Target, UPF0102 protein BN582_00935 from Eubacteriales: MKSQAKGKLGECIARIYLRLHLYKILEKNFRTNTGEIDIIAKKGETIVFVEVKFRTNTEKGLPREAVNYRKQKHIQNTALCYLKYKNCMESDIRFDVIEILNFKITHIKNAF

Starting nanobody, numbered sequentially along the chain: EVQLVESGGGLVEAGGSLRLSCVASGLTSEIYVMAWFRQVPGQEREFVSHIKWSDGSTYYADSVKGRFTISRDNAKNAMYLQMNELKPDDTAVYYCAATTFRVESYSLPRSYQFWGQGTQVTVSS

Predicted structure:
């Protein structure tokens, strides 16, 4: 499976997982000139920005530590754009990671 | 974009005082919280104090409570840190930080979107 196809599959799995855990999916692959956010979801009144990582058993490291500073910055800048665009700057927010490793889904809340 | 510039660092004898300043520029009307962090080389950034921009409420790390006072001047888009009774252990690079986000905790570096360049504070024994 090509890495791009694995990424798309991982994002689809993550959205299903989130819906099953009563998150409302607001956007998928939200893109601006500052970057892209894989999933934007809502749980209660909190807007949750989700980075999806599809990993194999050959990759090592903690998921939270694996989202490097530059990637985190791009996601944060893009989240700010989203909040301005939707006029919801006063909403509570959270940045999460969903890791899919060897068919196991790990949802890391407040990952960055 | 928000830009942060610190000033006021320097060398001071133990027991002395310094006042740090941080001036924000750019799209500052969106700032929700500003904070001071400090870092000793080889260590993680340590939380010092934060101030909520809307209502001025403050919070301090235990290690500085009673000695440091954070304040703001909304007209100048400036935040200050008055540091009294300085100890050699206060020696560090002090960073100004700001966020527009409403998050769970404001004592963590990851909660902040914008950072200044840092200003060195050195406390001699």
């Amino acid at each position: 499976m090509k890495s791009q196809a694995k990424g798309k599959l991982g994002e689809c799995i993550a959205r299903i997982y989130l819906r099953l855990h009563l998150y409302k999916i607001l956007e998928k692959n939200f893109r601006t000139n500052t970057g892209e956010i894989d999933i934007i979801a809502k749980k209660g009144e909190t807007i949750v920005f989700v980075e999806v990582k599809f990993r194999t058993n050959t990759e090592k490291g903690l998921p939270r530590e694996a989202v490097n500073y530059r990637k985190q910055k791009h996601i944060q800048n893009t989240a700010l754009c989203y909040l301005k665009y939707k006029n919801c700057m006063e909403s509570d927010i959270r940045f999460d990671v969903i890791e899919i490793l060897n068919f196991k889904i790990t949802h890391i809340k407040n990952a960055f | 974009e928000v830009q942060l510039v610190e000033s006021g660092g320097g060398l001071v004898e133990a027991g002395g005082s310094l006042r740090l300043s941080c001036v924000a520029s750019g799209l500052t009307s969106e700032i929700y919280v500003m904070a001071w962090f400090r870092q000793v080389p080889g260590q993680e950034r340590e939380f010092v104090s934060h101030i909520k921009w809307s209502d001025g409420s403050t919070y301090y790390a235990d290690s500085v409570k009673g000695r440091f006072t954070i304040s703001r001047d909304n007209a100048k888009n400036a935040m200050y840190l008055q540091m009294n009774e300085l100890k050699p252990d206060d020696t560090a690079v002090y960073y100004c930080a700001a966020t527009t986000f409403r998050v769970e905790s404001y004592s963590l570096p990851r909660s902040y979107q914008f950072w200044g360049q840092g200003t060195q504070v050195t406390v001699s024994s």

Every structure and outcome here reflects how a prediction model sees the interface, and none was measured in a lab.

## Variant 1

Problem: What happens on changing the binder's phenylalanine 101 to methionine and glutamine 113 to valine, both in the CDR3 loop?

Solution: The variant is expected to be a much weaker binder than the start, which remains the incumbent. Phe101 lies against target Gln76, Leu80, Leu83, Ile93 and Phe95, while Gln113 makes a backbone hydrogen bond to target Lys73. Afterwards, no reliable pose emerges. Flexible methionine may fill this largely hydrophobic patch poorly, but either swap could be responsible.

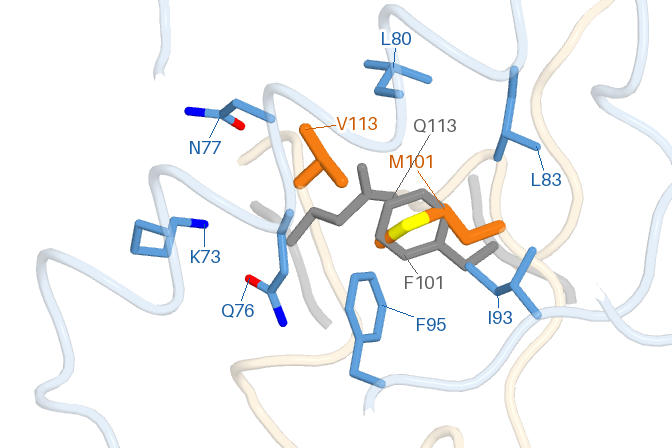
Phenylalanine 101 to methionine and glutamine 113 to valine, with old side chains gray, new ones orange, and target residues including Lys73, Leu80 and Phe95 blue. In every panel, a dashed line is a polar contact in that particular model; the description keeps to bonds found in a majority of the models.

## Variant 2

Problem: How does the binder fare with glutamate 104 to glycine and arginine 110 to tyrosine in CDR3?

Solution: Much weaker binding is expected. In the incumbent, Glu104 hydrogen-bonds to target Asn110, and Arg110 rests on target Phe112 with a backbone hydrogen bond to target Gln76. The variant cannot be placed confidently, and the two swaps' effects cannot be separated.

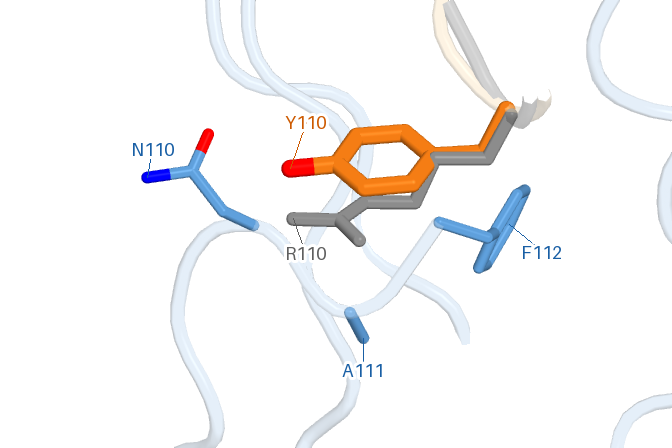
Arginine 110 to tyrosine, overlaid on the incumbent's pose beside target Asn110, Ala111 and Phe112.

## Variant 3

Problem: What follows from changing the binder's glutamate 30 to aspartate, in CDR1, and arginine 110 to lysine?

Solution: This is expected to be a stronger binder, and it becomes the incumbent. Asp30 keeps the salt bridge to target Lys84. Lys110 trades arginine's contacts with target Gln76 and Phe112 for a hydrogen bond to the backbone of target Asn110. Both charges survive on smaller side chains, either of which may fit better.

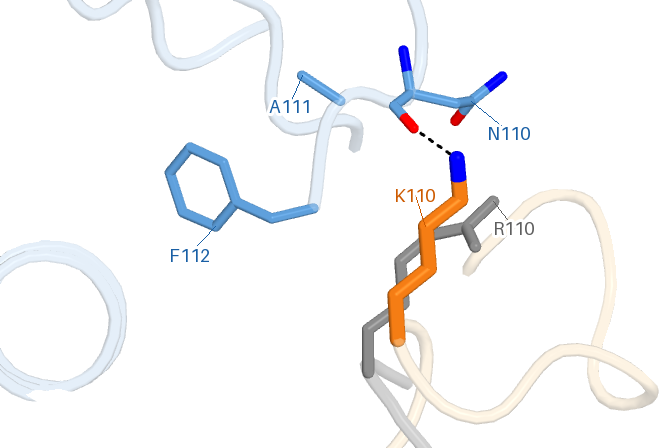
Arginine 110 to lysine, with target Asn110, Ala111 and Phe112.

## Variant 4

Problem: What does threonine 100 to histidine do in the binder's CDR3?

Solution: Stronger binding is expected, so His100 joins the incumbent. Threonine only grazes target Leu80 and Met89, whereas histidine settles against Leu80. Its larger, flat ring probably covers leucine surface that threonine hardly reaches.

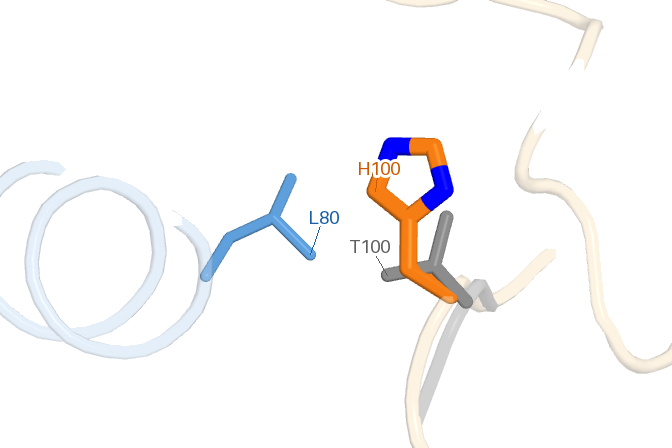
Threonine 100 to histidine, with target Leu80.

## Variant 5

Problem: How does the binder respond to arginine 102 to asparagine, also in CDR3?

Solution: It is expected to be a weaker binder, and Arg102 stays. Arginine lies against target Glu90 and Ser91 and shares a backbone-to-backbone hydrogen bond with target Ile93. Asparagine keeps the Ser91 and Ile93 contacts and hydrogen-bonds to target Asp92 and the Glu90 backbone, while binder Tyr32 gains contact with Glu90. These contacts do not explain the decline.

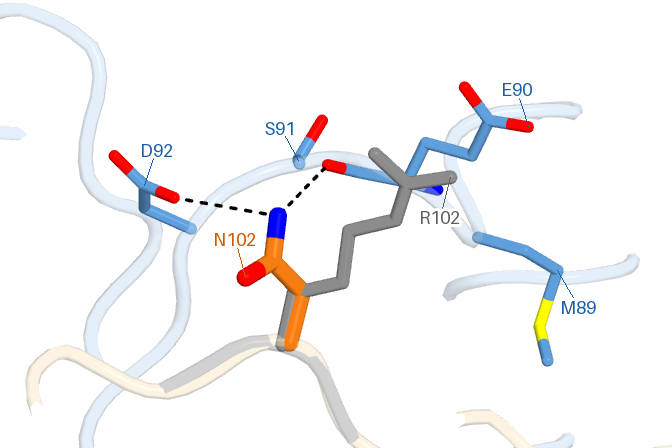
Arginine 102 to asparagine, with target Glu90, Ser91 and Asp92.

## Variant 6

Problem: What comes of changing the binder's aspartate 30 to serine and lysine 110 to glycine?

Solution: A much weaker binder is expected. The incumbent's Asp30 pairs with target Lys84, and its Lys110 touches and hydrogen-bonds to target Asn110. The variant has no dependable pose. Both swaps remove charge and reach, and either loss could matter.

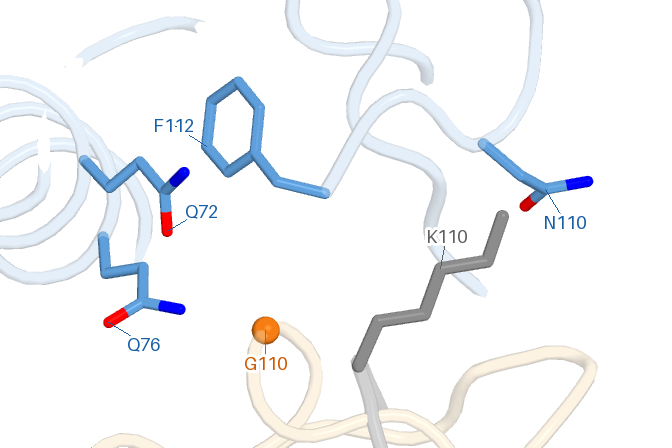
Lysine 110 to glycine, with target Gln76, Asn110 and Phe112.

## Variant 7

Problem: Where do aspartate 30 to glutamine and phenylalanine 101 to tryptophan leave the binder?

Solution: Binding is expected to be much weaker. No trustworthy pose remains to inspect. Neutral glutamine cannot form the salt bridge to target Lys84, and tryptophan may be too bulky for Phe101's place among target Ala79, Leu80, Leu83, Ile93 and Phe95.

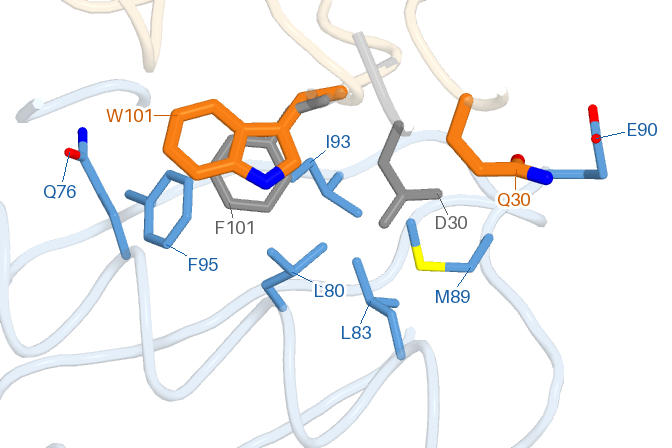
Phenylalanine 101 to tryptophan and aspartate 30 to glutamine, with target Leu80, Leu83, Ile93 and Phe95.

## Variant 8

Problem: What is the effect of phenylalanine 101 to histidine with phenylalanine 114 to tryptophan in the binder's CDR3?

Solution: The pair is expected to make a much weaker binder. In the incumbent, Phe101 occupies the hydrophobic patch, while Phe114 only brushes target Lys73. The variant's placement is uncertain. A more polar ring at 101 is a plausible cause, though it is not tested alone.

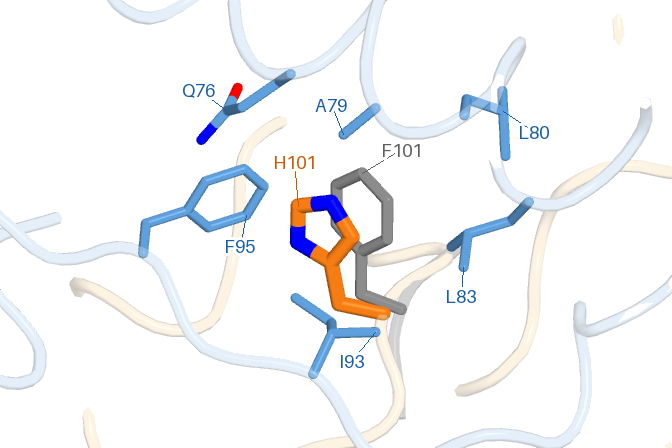
Phenylalanine 101 to histidine, overlaid on the incumbent's pose beside target Leu80, Leu83, Ile93 and Phe95.

## Variant 9

Problem: How do valine 103 to tyrosine and lysine 110 to valine, both in CDR3, affect the binder?

Solution: Expect a much weaker binder. Val103 ordinarily rests on target Ile93, and Lys110 bonds to the backbone of target Asn110, but the variant finds no convincing pose. Tyrosine may crowd its neighbours, and valine's side chain cannot donate lysine's hydrogen bond.

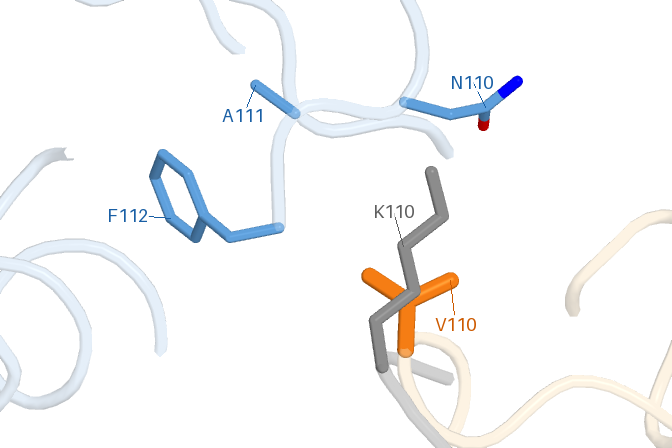
Lysine 110 to valine, with target Asn110, Ala111 and Phe112.

## Variant 10

Problem: What if the binder's swaps are phenylalanine 101 to aspartate and valine 103 to alanine?

Solution: The result is expected to bind much more weakly. Both original residues make nonpolar contact with target Ile93, and without them the complex cannot be modelled confidently. Burying aspartate's charge would probably be costly, and alanine offers less surface than valine.

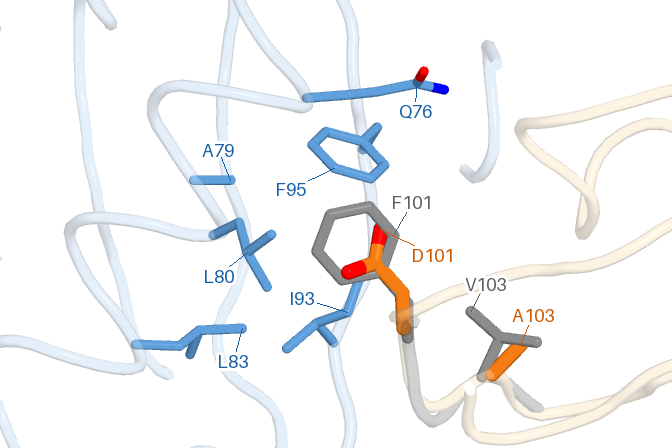
Phenylalanine 101 to aspartate and valine 103 to alanine, overlaid on the incumbent's pose beside target Leu80, Ile93 and Phe95.

## Variant 11

Problem: What does arginine 102 to alanine do to the binder?

Solution: It is expected to be a comparable binder, and the incumbent keeps Arg102. Alanine gives up contact with target Glu90 and Ser91 but preserves the backbone bond to target Ile93, and binder Tyr32 now meets Glu90. That bond needs no long side chain, which may explain the tolerance, though not why asparagine fares worse.

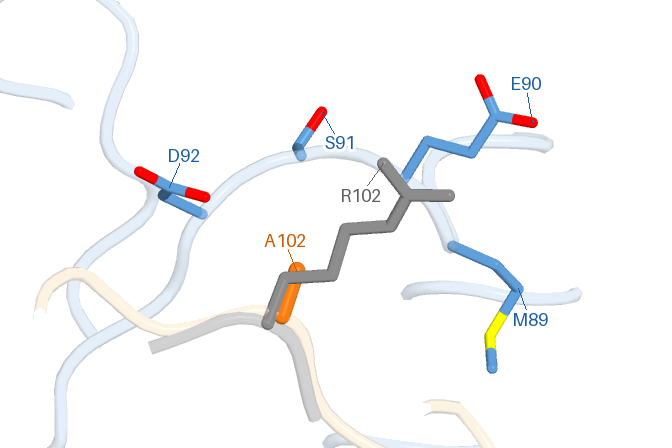
Arginine 102 to alanine, with target Glu90, Ser91 and Asp92.

## Variant 12

Problem: How does the binder fare with phenylalanine 101 to arginine?

Solution: This variant is expected to be a much weaker binder. Phe101's broad contact with the patch around target Leu80 and Phe95 gives way to an unresolved pose. Here the effect belongs to position 101 alone, suggesting that the patch suits a nonpolar ring far better than a long, charged chain.

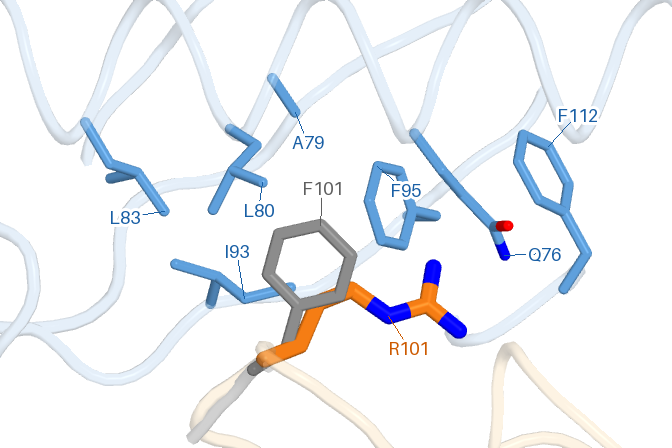
Phenylalanine 101 to arginine, overlaid on the incumbent's pose beside target Leu80, Leu83, Ile93 and Phe95.

## Variant 13

Problem: What follows from changing the binder's glutamine 113 to asparagine?

Solution: Weaker binding is expected, so Gln113 stays. The backbone hydrogen bond to target Lys73 persists, and the shorter amide adds contact with target Gln76. Nothing in these contacts accounts for the loss.

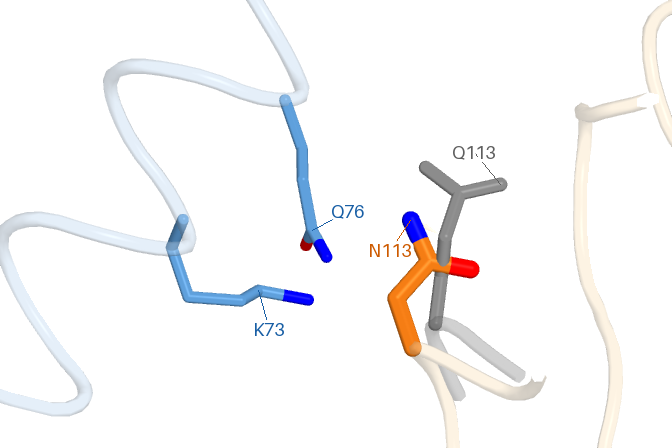
Glutamine 113 to asparagine, with target Lys73 and Gln76.

## Variant 14

Problem: What happens with arginine 102 to glutamine and lysine 110 to histidine in the binder?

Solution: Together they are expected to give a much weaker binder. The original residues engage target Glu90, Ser91, Ile93 and Asn110, whereas the variant lacks a reliable pose. Since position 102 tolerates alanine, suspicion leans toward losing Lys110, but glutamine may also contribute.

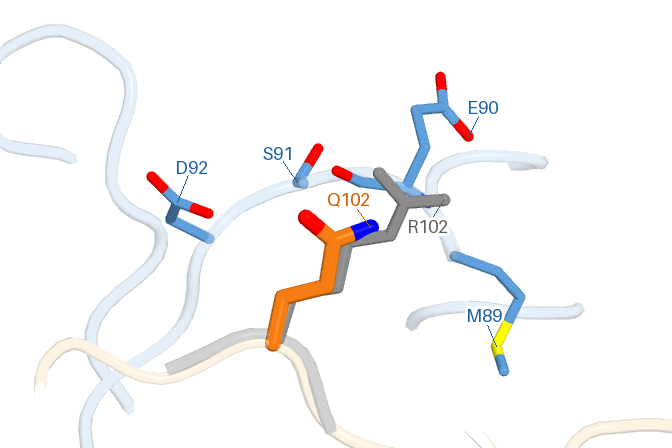
Arginine 102 to glutamine, with target Glu90, Ser91 and Asp92.

## Variant 15

Problem: How does valine 103 to threonine affect the binder?

Solution: A weaker binder is expected, and the swap is dropped. Valine sits against target Ile93, which threonine scarcely touches. The two are similar in shape, so replacing a methyl with a hydroxyl probably costs useful nonpolar contact.

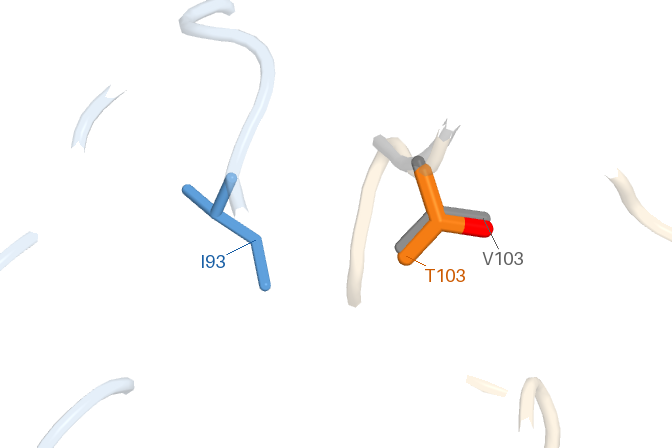
Valine 103 to threonine, with target Ile93.

## Variant 16

Problem: What comes of valine 103 to arginine and serine 111 to histidine in the binder's CDR3?

Solution: The variant is expected to be a stronger binder and becomes the incumbent. Arg103 keeps contact with target Ile93, extends to Phe95 and hydrogen-bonds to the backbone of target Phe112. His111 brushes target Asn110, while serine has no lasting contact. Arginine's hydrocarbon stem may stand in for valine as its tip reaches a polar partner, though neither swap is tested alone.

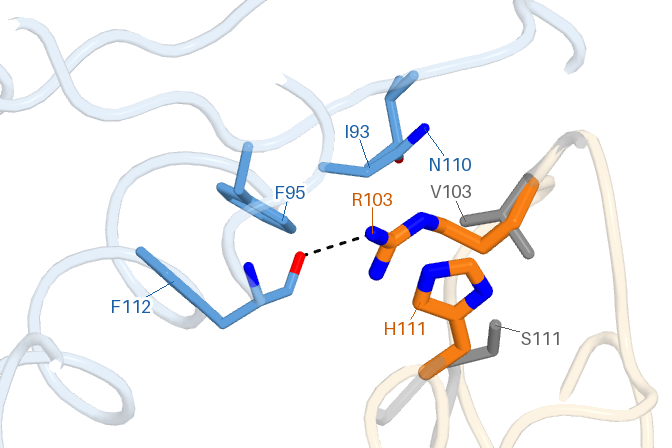
Valine 103 to arginine and serine 111 to histidine, with target Ile93, Phe95, Asn110 and Phe112.

## Variant 17

Problem: What does lysine 52 to arginine do in the binder's CDR2?

Solution: Binding is expected to be about the same, and the incumbent stands. Neither residue makes sustained contact with the target, which probably explains why this charge-preserving swap matters little.

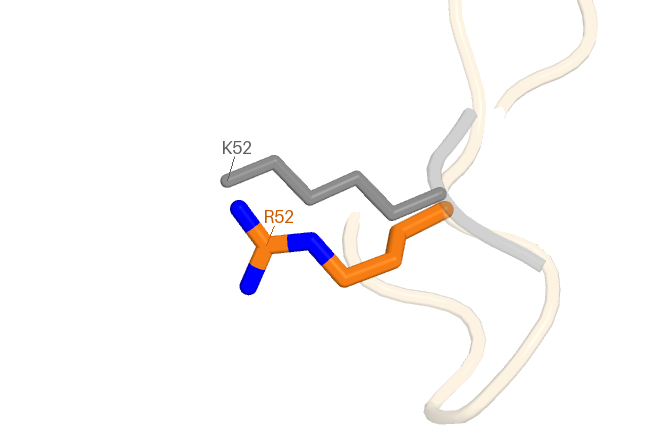
Lysine 52 to arginine, with no target residue close enough to draw.

## What the target wants

The best design overall: EVQLVESGGGLVEAGGSLRLSCVASGLTSDIYVMAWFRQVPGQEREFVSHIKWSDGSTYYADSVKGRFTISRDNAKNAMYLQMNELKPDDTAVYYCAATHFRRESYSLPKHYQFWGQGTQVTVSS

It carries Asp30, His100, Arg103, Lys110 and His111. Its interface is confidently modelled, and it is expected to be a much stronger binder than the start.

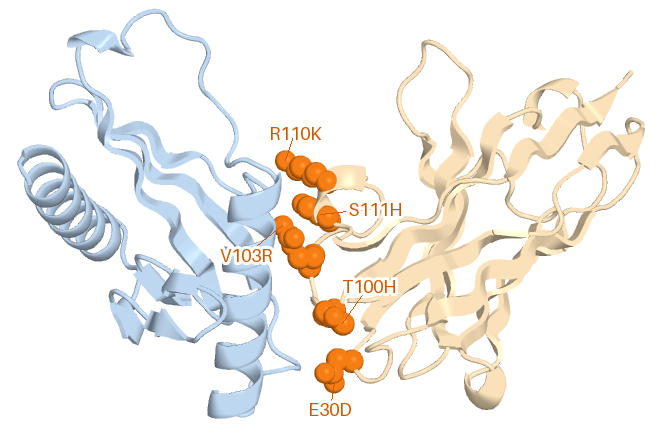
The final complex, with the target pale blue, the binder pale orange, and side chains that differ from the start as orange spheres.

The predictions favor an interface carried by CDR3, with Phe101 on the patch formed by target Gln76, Ala79, Leu80, Leu83, Ile93 and Phe95. Beside it, they favor histidine at binder position 100 to cover target Leu80, and a side chain at 103 with enough nonpolar surface for target Ile93, such as arginine. Binder position 102 pairs its backbone with Ile93 and accepts alanine, although Arg102 forms a salt bridge with target Asp92 in the final design.

Around this core, the favored binder has an acidic residue at 30 for target Lys84, Glu104 and a positive residue at 110 for target Asn110, and Gln113 by target Lys73. Support for positions 30, 104 and 110 comes only from paired swaps.

The predictions disfavor threonine at binder position 103 and asparagine at 102 or 113. Above all, they argue against replacing Phe101 or removing the positive charge at 110: every variant doing either is expected to bind much more weakly, though only arginine at 101 is tested alone.